The target is a muconolactone isomerase domain-containing protein from Chloroflexota.

Target sequence: MRFLVTSIQTVPPPPEAALGLFDALSAWAKAHKEQGKLEQIWSFAGLQGGGGIANVATLEELDALMAGFPLAPFSHTEVYPLVDLEPSLEQVKQAIRAMMPPS

Starting minibinder: MTLKQKLVIEMAEEAVKAVKEESPEPSLREVFKEFVKREGLDPESPKVKAIYKQAYRAGMEIWEILKKS

Folding the sequences together gives this model.
Amino acid sequence: MRFLVTSIQTVPPPPEAALGLFDALSAWAKAHKEQGKLEQIWSFAGLQGGGGIANVATLEELDALMAGFPLAPFSHTEVYPLVDLEPSLEQVKQAIRAMMPPS
Amino acid sequence: MTLKQKLVIEMAEEAVKAVKEESPEPSLREVFKEFVKREGLDPESPKVKAIYKQAYRAGMEIWEILKKS
Repeated sequence: MRFLVTSIQTVPPPPEAALGLFDALSAWAKAHKEQGKLEQIWSFAGLQGGGGIANVATLEELDALMAGFPLAPFSHTEVYPLVDLEPSLEQVKQAIRAMMPPS
Repeated sequence: MTLKQKLVIEMAEEAVKAVKEESPEPSLREVFKEFVKREGLDPESPKVKAIYKQAYRAGMEIWEILKKS
């Protein structure tokens, strides 16, 4: 299962802890990329935030991944479940066709 | 600023203060008690409990990071 995860800083962490938080973030990202649980990770240009693609087998794995995110207390985080576009569109088209009158 | 954001800031600042003063632990429960009194909040409300949980995590995370340095 894939999820789009985004995070925007809403509260500045103390400057005294900033380097330690960034080290923890880097370690968190590296560990989960090595496990295949994070596929791509970006910082947002011109914004204090970032995002990535989580790939996990269960919602419990997603919950554990996000529970370890070091900037979570200082951030607003959103998670969007993802499906492949074309199969999703075909389901919508089939539902619409089933509602159409016979021509 | 939201109530959550205010309390996160206060608990993170308390963690920094506890490190600087060489306290055995940060006084996060006391920060919450004073915040609840000052803001006129119900500490048993589900929303207030959720805010406390998140802010407490912030304070403890800052504390642990700074203790290691």

All structures and binding effects described here are computed predictions, not laboratory measurements.

## Mutant 1: positions 16, 57 and 65

V16→R + R57→M + I65→L probably leaves the binder holding the target far less tightly. In the starting design, V16 on the binder's first helix rests against target P14 and E16. On its third helix, R57 hydrogen-bonds to the backbone of target A67 and F69, and I65 lies against target A17, G20 and L21. Methionine cannot replace those hydrogen bonds, but the mutant has no reliable docked structure, so the cause remains open. The starting design stays the baseline, the best so far.

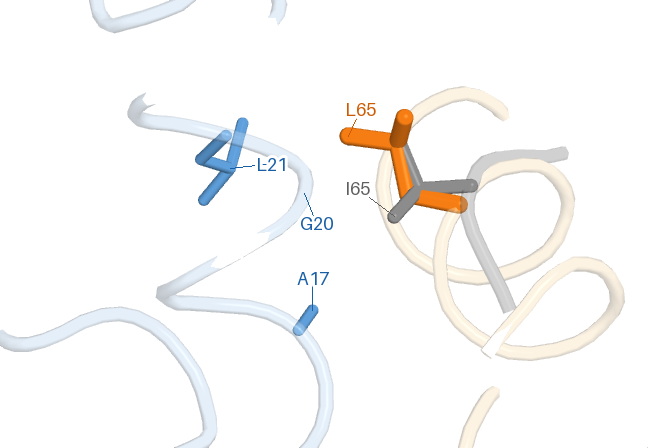
I65→L overlaid on the earlier pose near target A17, G20 and L21, with the old side chain gray, the new one orange and target residues blue. In every panel, a dashed line is a polar contact in that particular model; only those that persist from model to model count as bonds in the text.

## Mutant 2: position 61

According to the prediction, E61→F makes the binder much better at holding the target. The glutamate lies against target L21 and P70, an awkward setting for a charge. The phenylalanine instead meets target G68, F69, P70 and P73, a loop-rich patch that plausibly suits a flat, nonpolar ring.

The binder also repositions. Its M1 reaches target V11, its E13 reaches P14, and its V16 trades P14 for A17. Binder R57 loses its backbone hydrogen bonds, so these are evidently dispensable here. This mutant becomes the baseline.

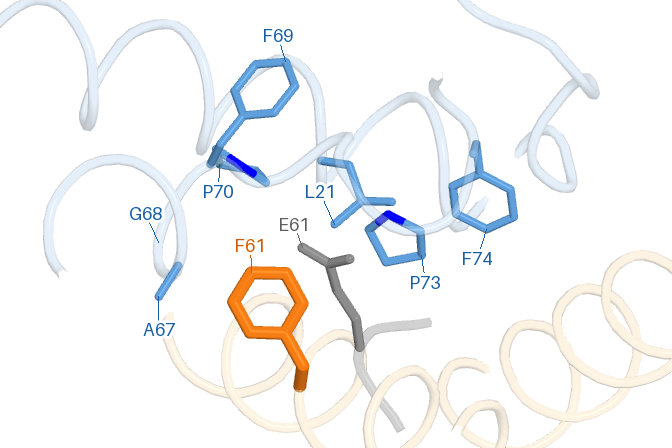
E61→F with target L21, G68, F69, P70 and P73.

## Mutant 3: position 9

For the I9→N mutant, binding to the target probably deteriorates sharply. Isoleucine, on the first helix, makes a nonpolar contact with target V11, which asparagine exchanges for a hydrogen bond to the backbone of target P12. A polar group must shed water to form such a bond, and in this background the trade apparently does not pay. The baseline keeps I9.

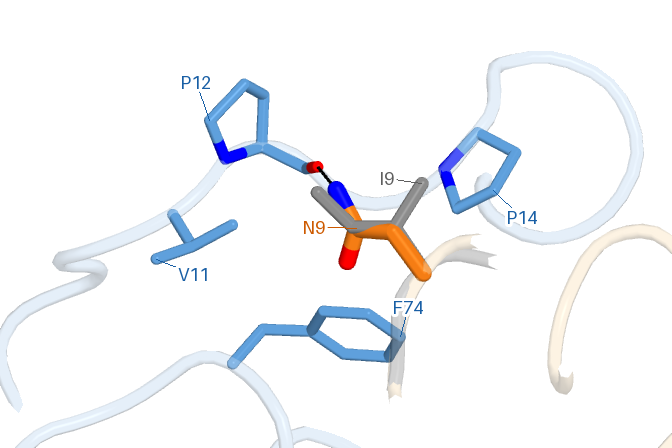
I9→N beside target V11, P12, P14 and F74.

## Mutant 4: positions 9, 53 and 61

With I9→L + K53→R + F61→L, binding drops steeply, per the model. Binder L9 keeps target V11 and adds P12, while neither residue at 53 makes a lasting contact. Binder L61 touches only target L21, abandoning the stretch from G68 to P73, and the binder settles into a different pose. Losing the ring is the likeliest cause, though the three changes are not separated. None is kept.

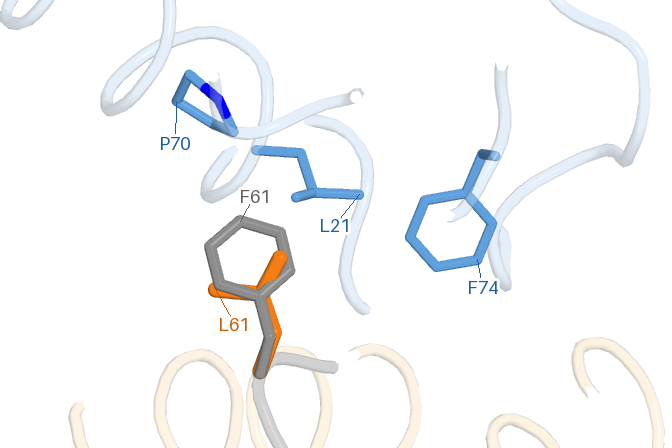
F61→L near target L21, P70 and F74, with the old binder overlaid on the new pose.

## Mutant 5: positions 13, 58 and 66

Judged against the baseline, the predicted hold of E13→D + A58→L + L66→A is far looser. No dependable pose emerges, leaving only the old contacts as clues. Binder E13 touches target P14, A58 sits against target P73, and L66 covers A17, G20 and L21 on a target helix. Trimming that leucine to alanine could strip away useful nonpolar packing, but the other changes may contribute. The baseline stands.

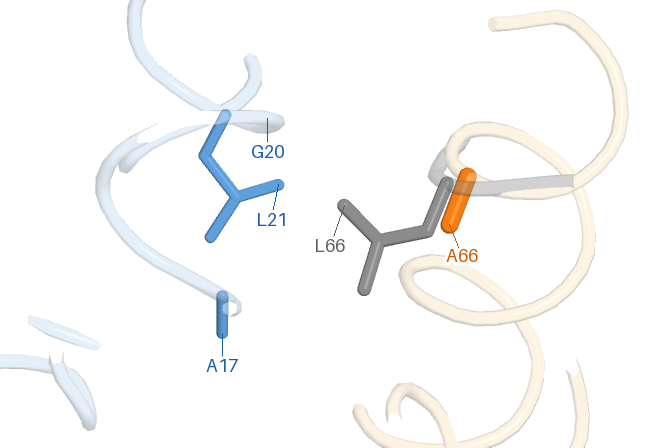
L66→A overlaid on the earlier pose beside target A17, G20 and L21.

## Mutant 6: positions 9, 12 and 16

Checked in silico, I9→F + A12→Q + V16→E looks like a major downgrade. The original residues line the first helix, facing target V11, P14, and E16 with A17, respectively. All three replacements are larger, and the new glutamate would face the target's own E16. Crowding and charge repulsion are both plausible, but the model cannot place the mutant with confidence. The changes are dropped.

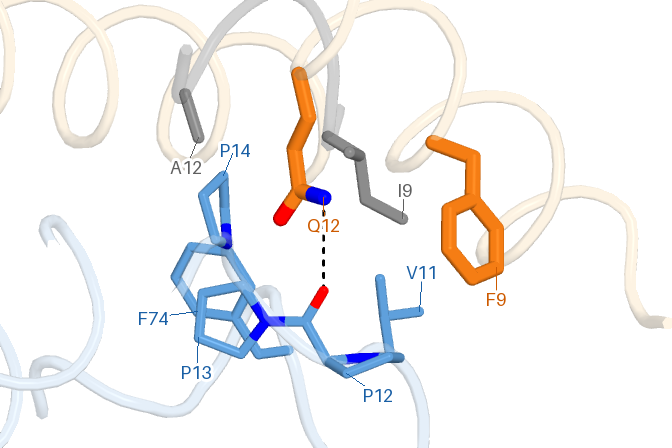
A12→Q and I9→F with target V11, P12, P13, P14 and F74.

## Mutant 7: position 16

V16→K probably leaves the binder gripping the target much less tightly. The valine lies against target E16 and A17, so a lysine might seem well placed for a salt bridge. Yet this change alone costs the binder any convincing pose. The spot may have too little room for a long side chain, whatever its charge. The baseline keeps V16.

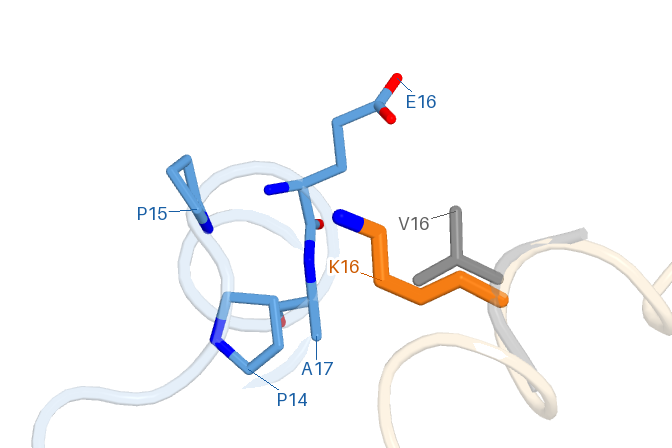
V16→K overlaid on the earlier pose near target P14, E16 and A17.

## Mutant 8: positions 9, 13 and 16

According to the prediction, I9→N + E13→R + V16→A makes the binder better at holding the target. Binder N9 again bonds to the backbone of target P12. Binder R13 retains the contact with target P14 and forms a salt bridge to target E16, while binder K20 loses its own. The smaller A16 still touches target E16 and A17. Elsewhere, binder Q5 gains a hydrogen bond to the backbone of target P73, and binder V8 leaves F74.

Since I9→N alone is predicted to be very costly, its neighbors must either offset that cost or alter it. Perhaps alanine lets the helix seat more comfortably. All three changes enter the baseline.

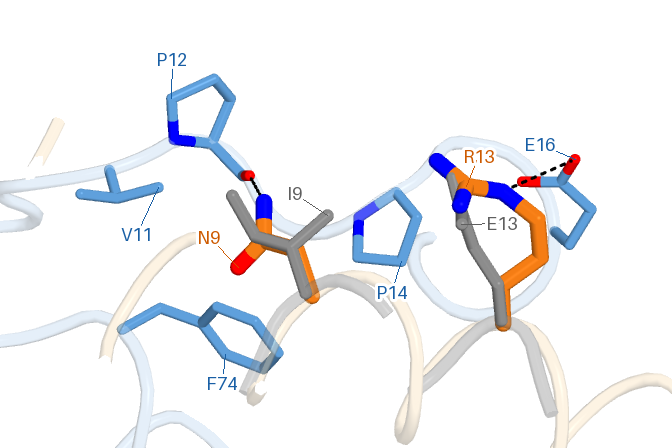
I9→N and E13→R with target V11, P12, P14 and E16.

## Mutant 9: positions 13 and 62

For the R13→A + I62→V mutant, binding to the target probably improves. Binder A13 keeps target P14 but gives up the salt bridge to E16, so that charge pair is not essential. On the third helix, V62 keeps target F74 and releases P73, while binder N9 now reaches F74 too. Smaller side chains may allow a snugger fit, although neither change can be credited alone. This is the new baseline.

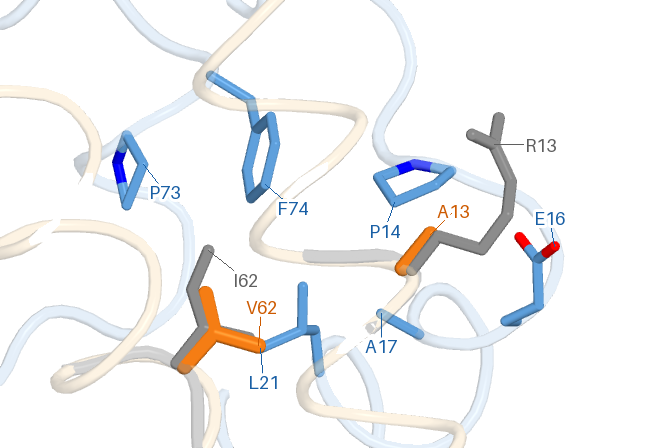
I62→V and R13→A with target P14, E16, P73 and F74.

## Mutant 10: positions 13 and 16

With A13→K + A16→Y, binding falls a long way, per the model. Binder K13 touches target P14 and E16 without a salt bridge, and Y16 meets the same E16 and A17 that alanine does. Farther along the helix, binder Q5 loses its bond to target P73 and N9 loses F74. The added bulk, perhaps chiefly the tyrosine, may nudge the helix out of place. Both alanines stay.

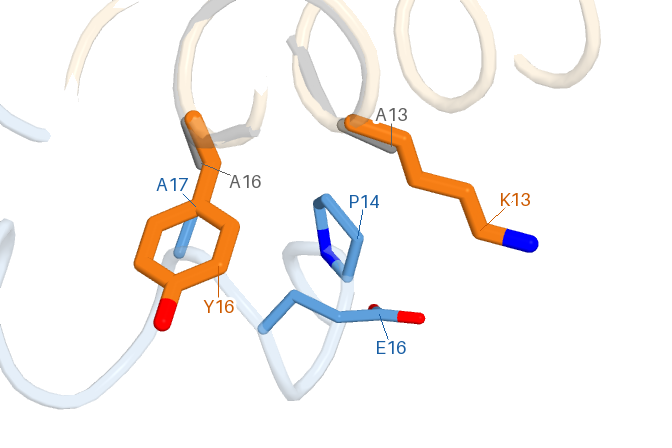
A16→Y and A13→K against target P14, E16 and A17.

## Mutant 11: position 61

Next to the baseline, the F61→A mutant's computed hold is far looser. The ring covers target G68, P70 and P73, whereas alanine only grazes target L21 and F74. The binder shifts, and its Q5 and N9 lose their hydrogen bonds to the target backbone. New contacts from binder V8 and Q54 do not compensate. This single change suggests that the ring sets the position of the whole binder, including the first helix. F61 is retained.

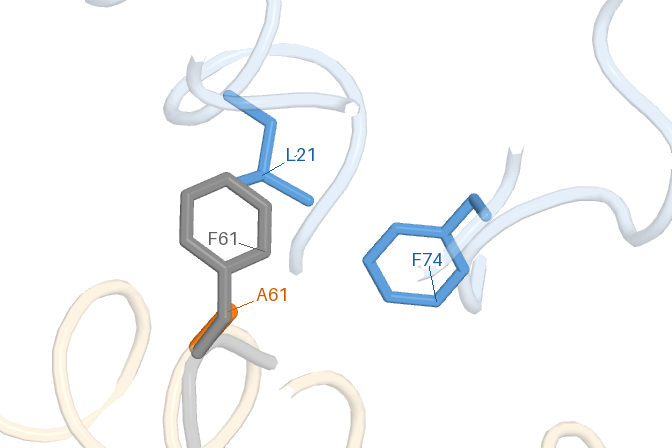
F61→A near target L21 and F74, with the old binder overlaid on the new pose.

## Mutant 12: positions 12 and 16

In silico, A12→M + A16→I looks like a severe downgrade. Binder A12 nestles against target P14 and F74, and A16 against target E16 and A17. Both replacements are nonpolar, yet no trustworthy complex results. That points to size as the problem, though it does not reveal which position matters more. The baseline is unchanged.

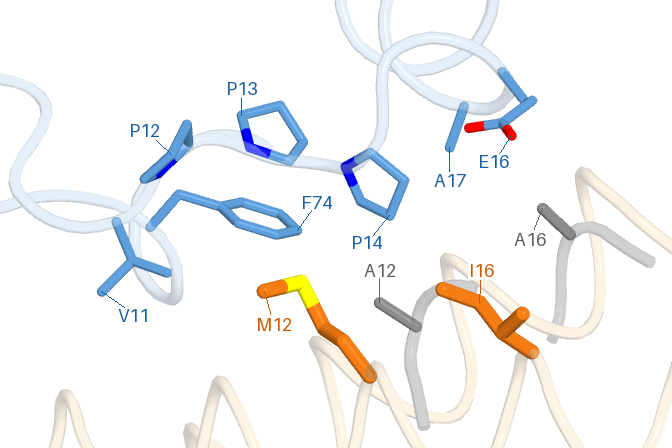
A12→M and A16→I with target P14, E16, A17 and F74.

## Mutant 13: positions 5 and 58

Q5→E + A58→L probably leaves the binder less tightly bound. Binder E5 still touches target V11 but loses the bond to the backbone of P73, as expected when a hydrogen-donating amide becomes a carboxylate. Binder L58 contacts target P73 just as alanine does. Binder N9 also loses target F74, while A13 picks up target E16. The missing hydrogen bond is a reasonable explanation, but leucine's bulk could share the blame. Neither change is kept.

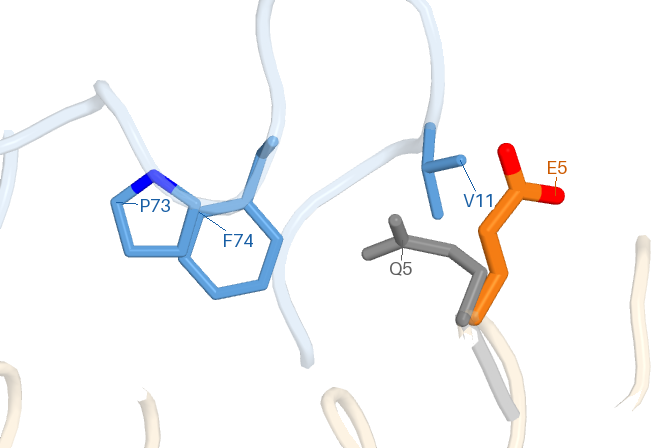
Q5→E beside target V11, P73 and F74.

## Mutant 14: positions 9, 12 and 62

According to the prediction, N9→L + A12→Y + V62→I makes the binder much worse at holding the target. All three original residues touch target F74, and leucine cannot reproduce the side-chain bond from N9 to target P12. The mutant has no credible pose. Earlier baselines accommodate I62, so the large tyrosine is a likelier source of crowding. The baseline stands.

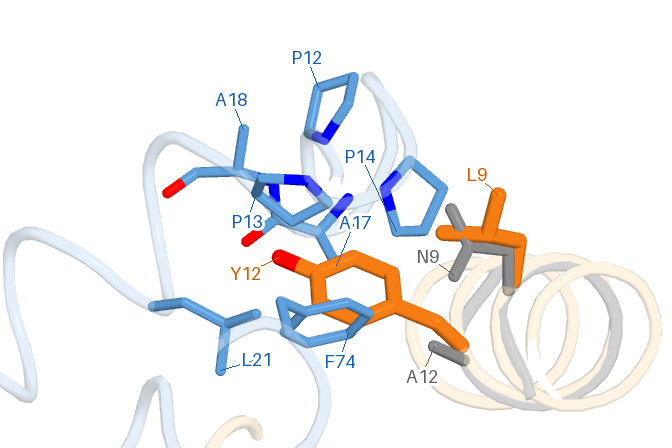
A12→Y and N9→L overlaid on the earlier pose near target P12, P14 and F74.

## Mutant 15: positions 13 and 65

For the A13→G + I65→A mutant, binding probably weakens. Binder A13 rests on target P14, which glycine hardly reaches. Binder I65 only brushes target L21, A24, G68 and P70, and alanine keeps faint contact with L21 and A24. Binder F61 adds target F69 and binder S69 adds A24, but these do not make up the difference. Thinner packing may be responsible, as may glycine's tendency to destabilize helices. Both changes are discarded.

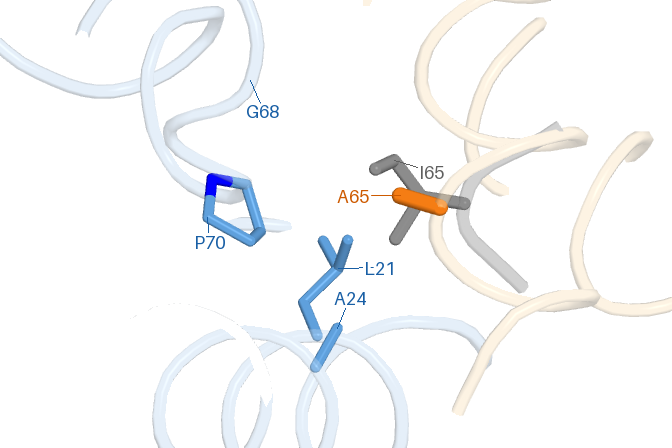
I65→A with target L21, A24, G68 and P70.

## Mutant 16: positions 13, 16 and 61

With A13→V + A16→D + F61→R, binding drops heavily, per the model. Valine adds a branch beside target P14, aspartate brings a negative charge toward target E16, and arginine replaces the ring on target G68, P70 and P73 with a flexible, charged chain. Any of these could hurt, and the docking is too uncertain to tell them apart. The baseline remains.

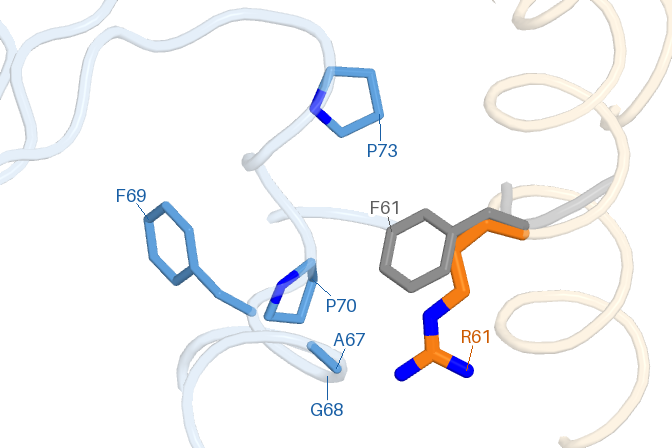
F61→R overlaid on the earlier pose near target G68, P70 and P73.

## What the target wants

The best design is mutant 9, which differs from the start by I9→N + E13→A + V16→A + E61→F + I62→V. It has a confidently modelled interface and is predicted to bind far better than the starting design.

Final minibinder: MTLKQKLVNEMAAEAAKAVKEESPEPSLREVFKEFVKREGLDPESPKVKAIYKQAYRAGMFVWEILKKS

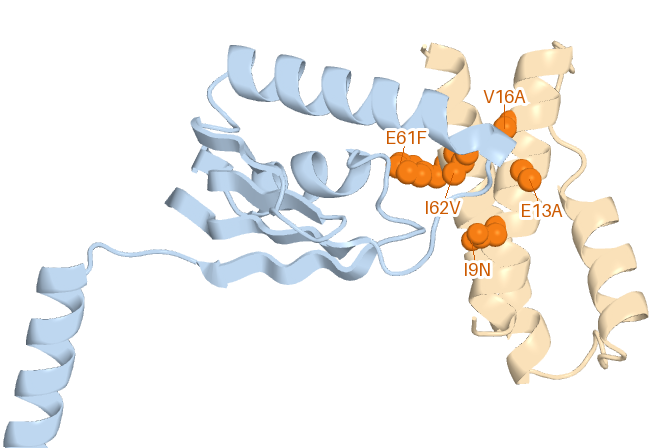
The whole final complex, with the target pale blue, the binder pale orange and side chains that differ from the start as orange spheres.

The predictions most clearly favor phenylalanine at binder position 61, lying across target G68, P70 and P73. Single changes show it far ahead of both glutamate and alanine. The rest of the third helix supplies nonpolar support, with A58 on target P73, V62 on F74, and L66 on A17, G20 and L21, though these are never tested individually.

On the first helix, the predictions favor small side chains: alanines at 12, 13 and 16, facing target P14, F74, E16 and A17. Every mutant that enlarges position 12, or takes position 16 beyond valine or to a charged residue, fares much worse. Position 13 is more tolerant, accepting arginine in one baseline. Binder Q5 and N9 provide neutral amides that bond to the target backbone at P73 and P12, but N9 succeeds only alongside changes at 13 and 16.

The predictions argue against removing the ring at 61, adding bulk at 12 or 16, and reaching for target E16 with a positive charge at 16. Overall, they favor a close, largely nonpolar fit against the target's proline-rich loops.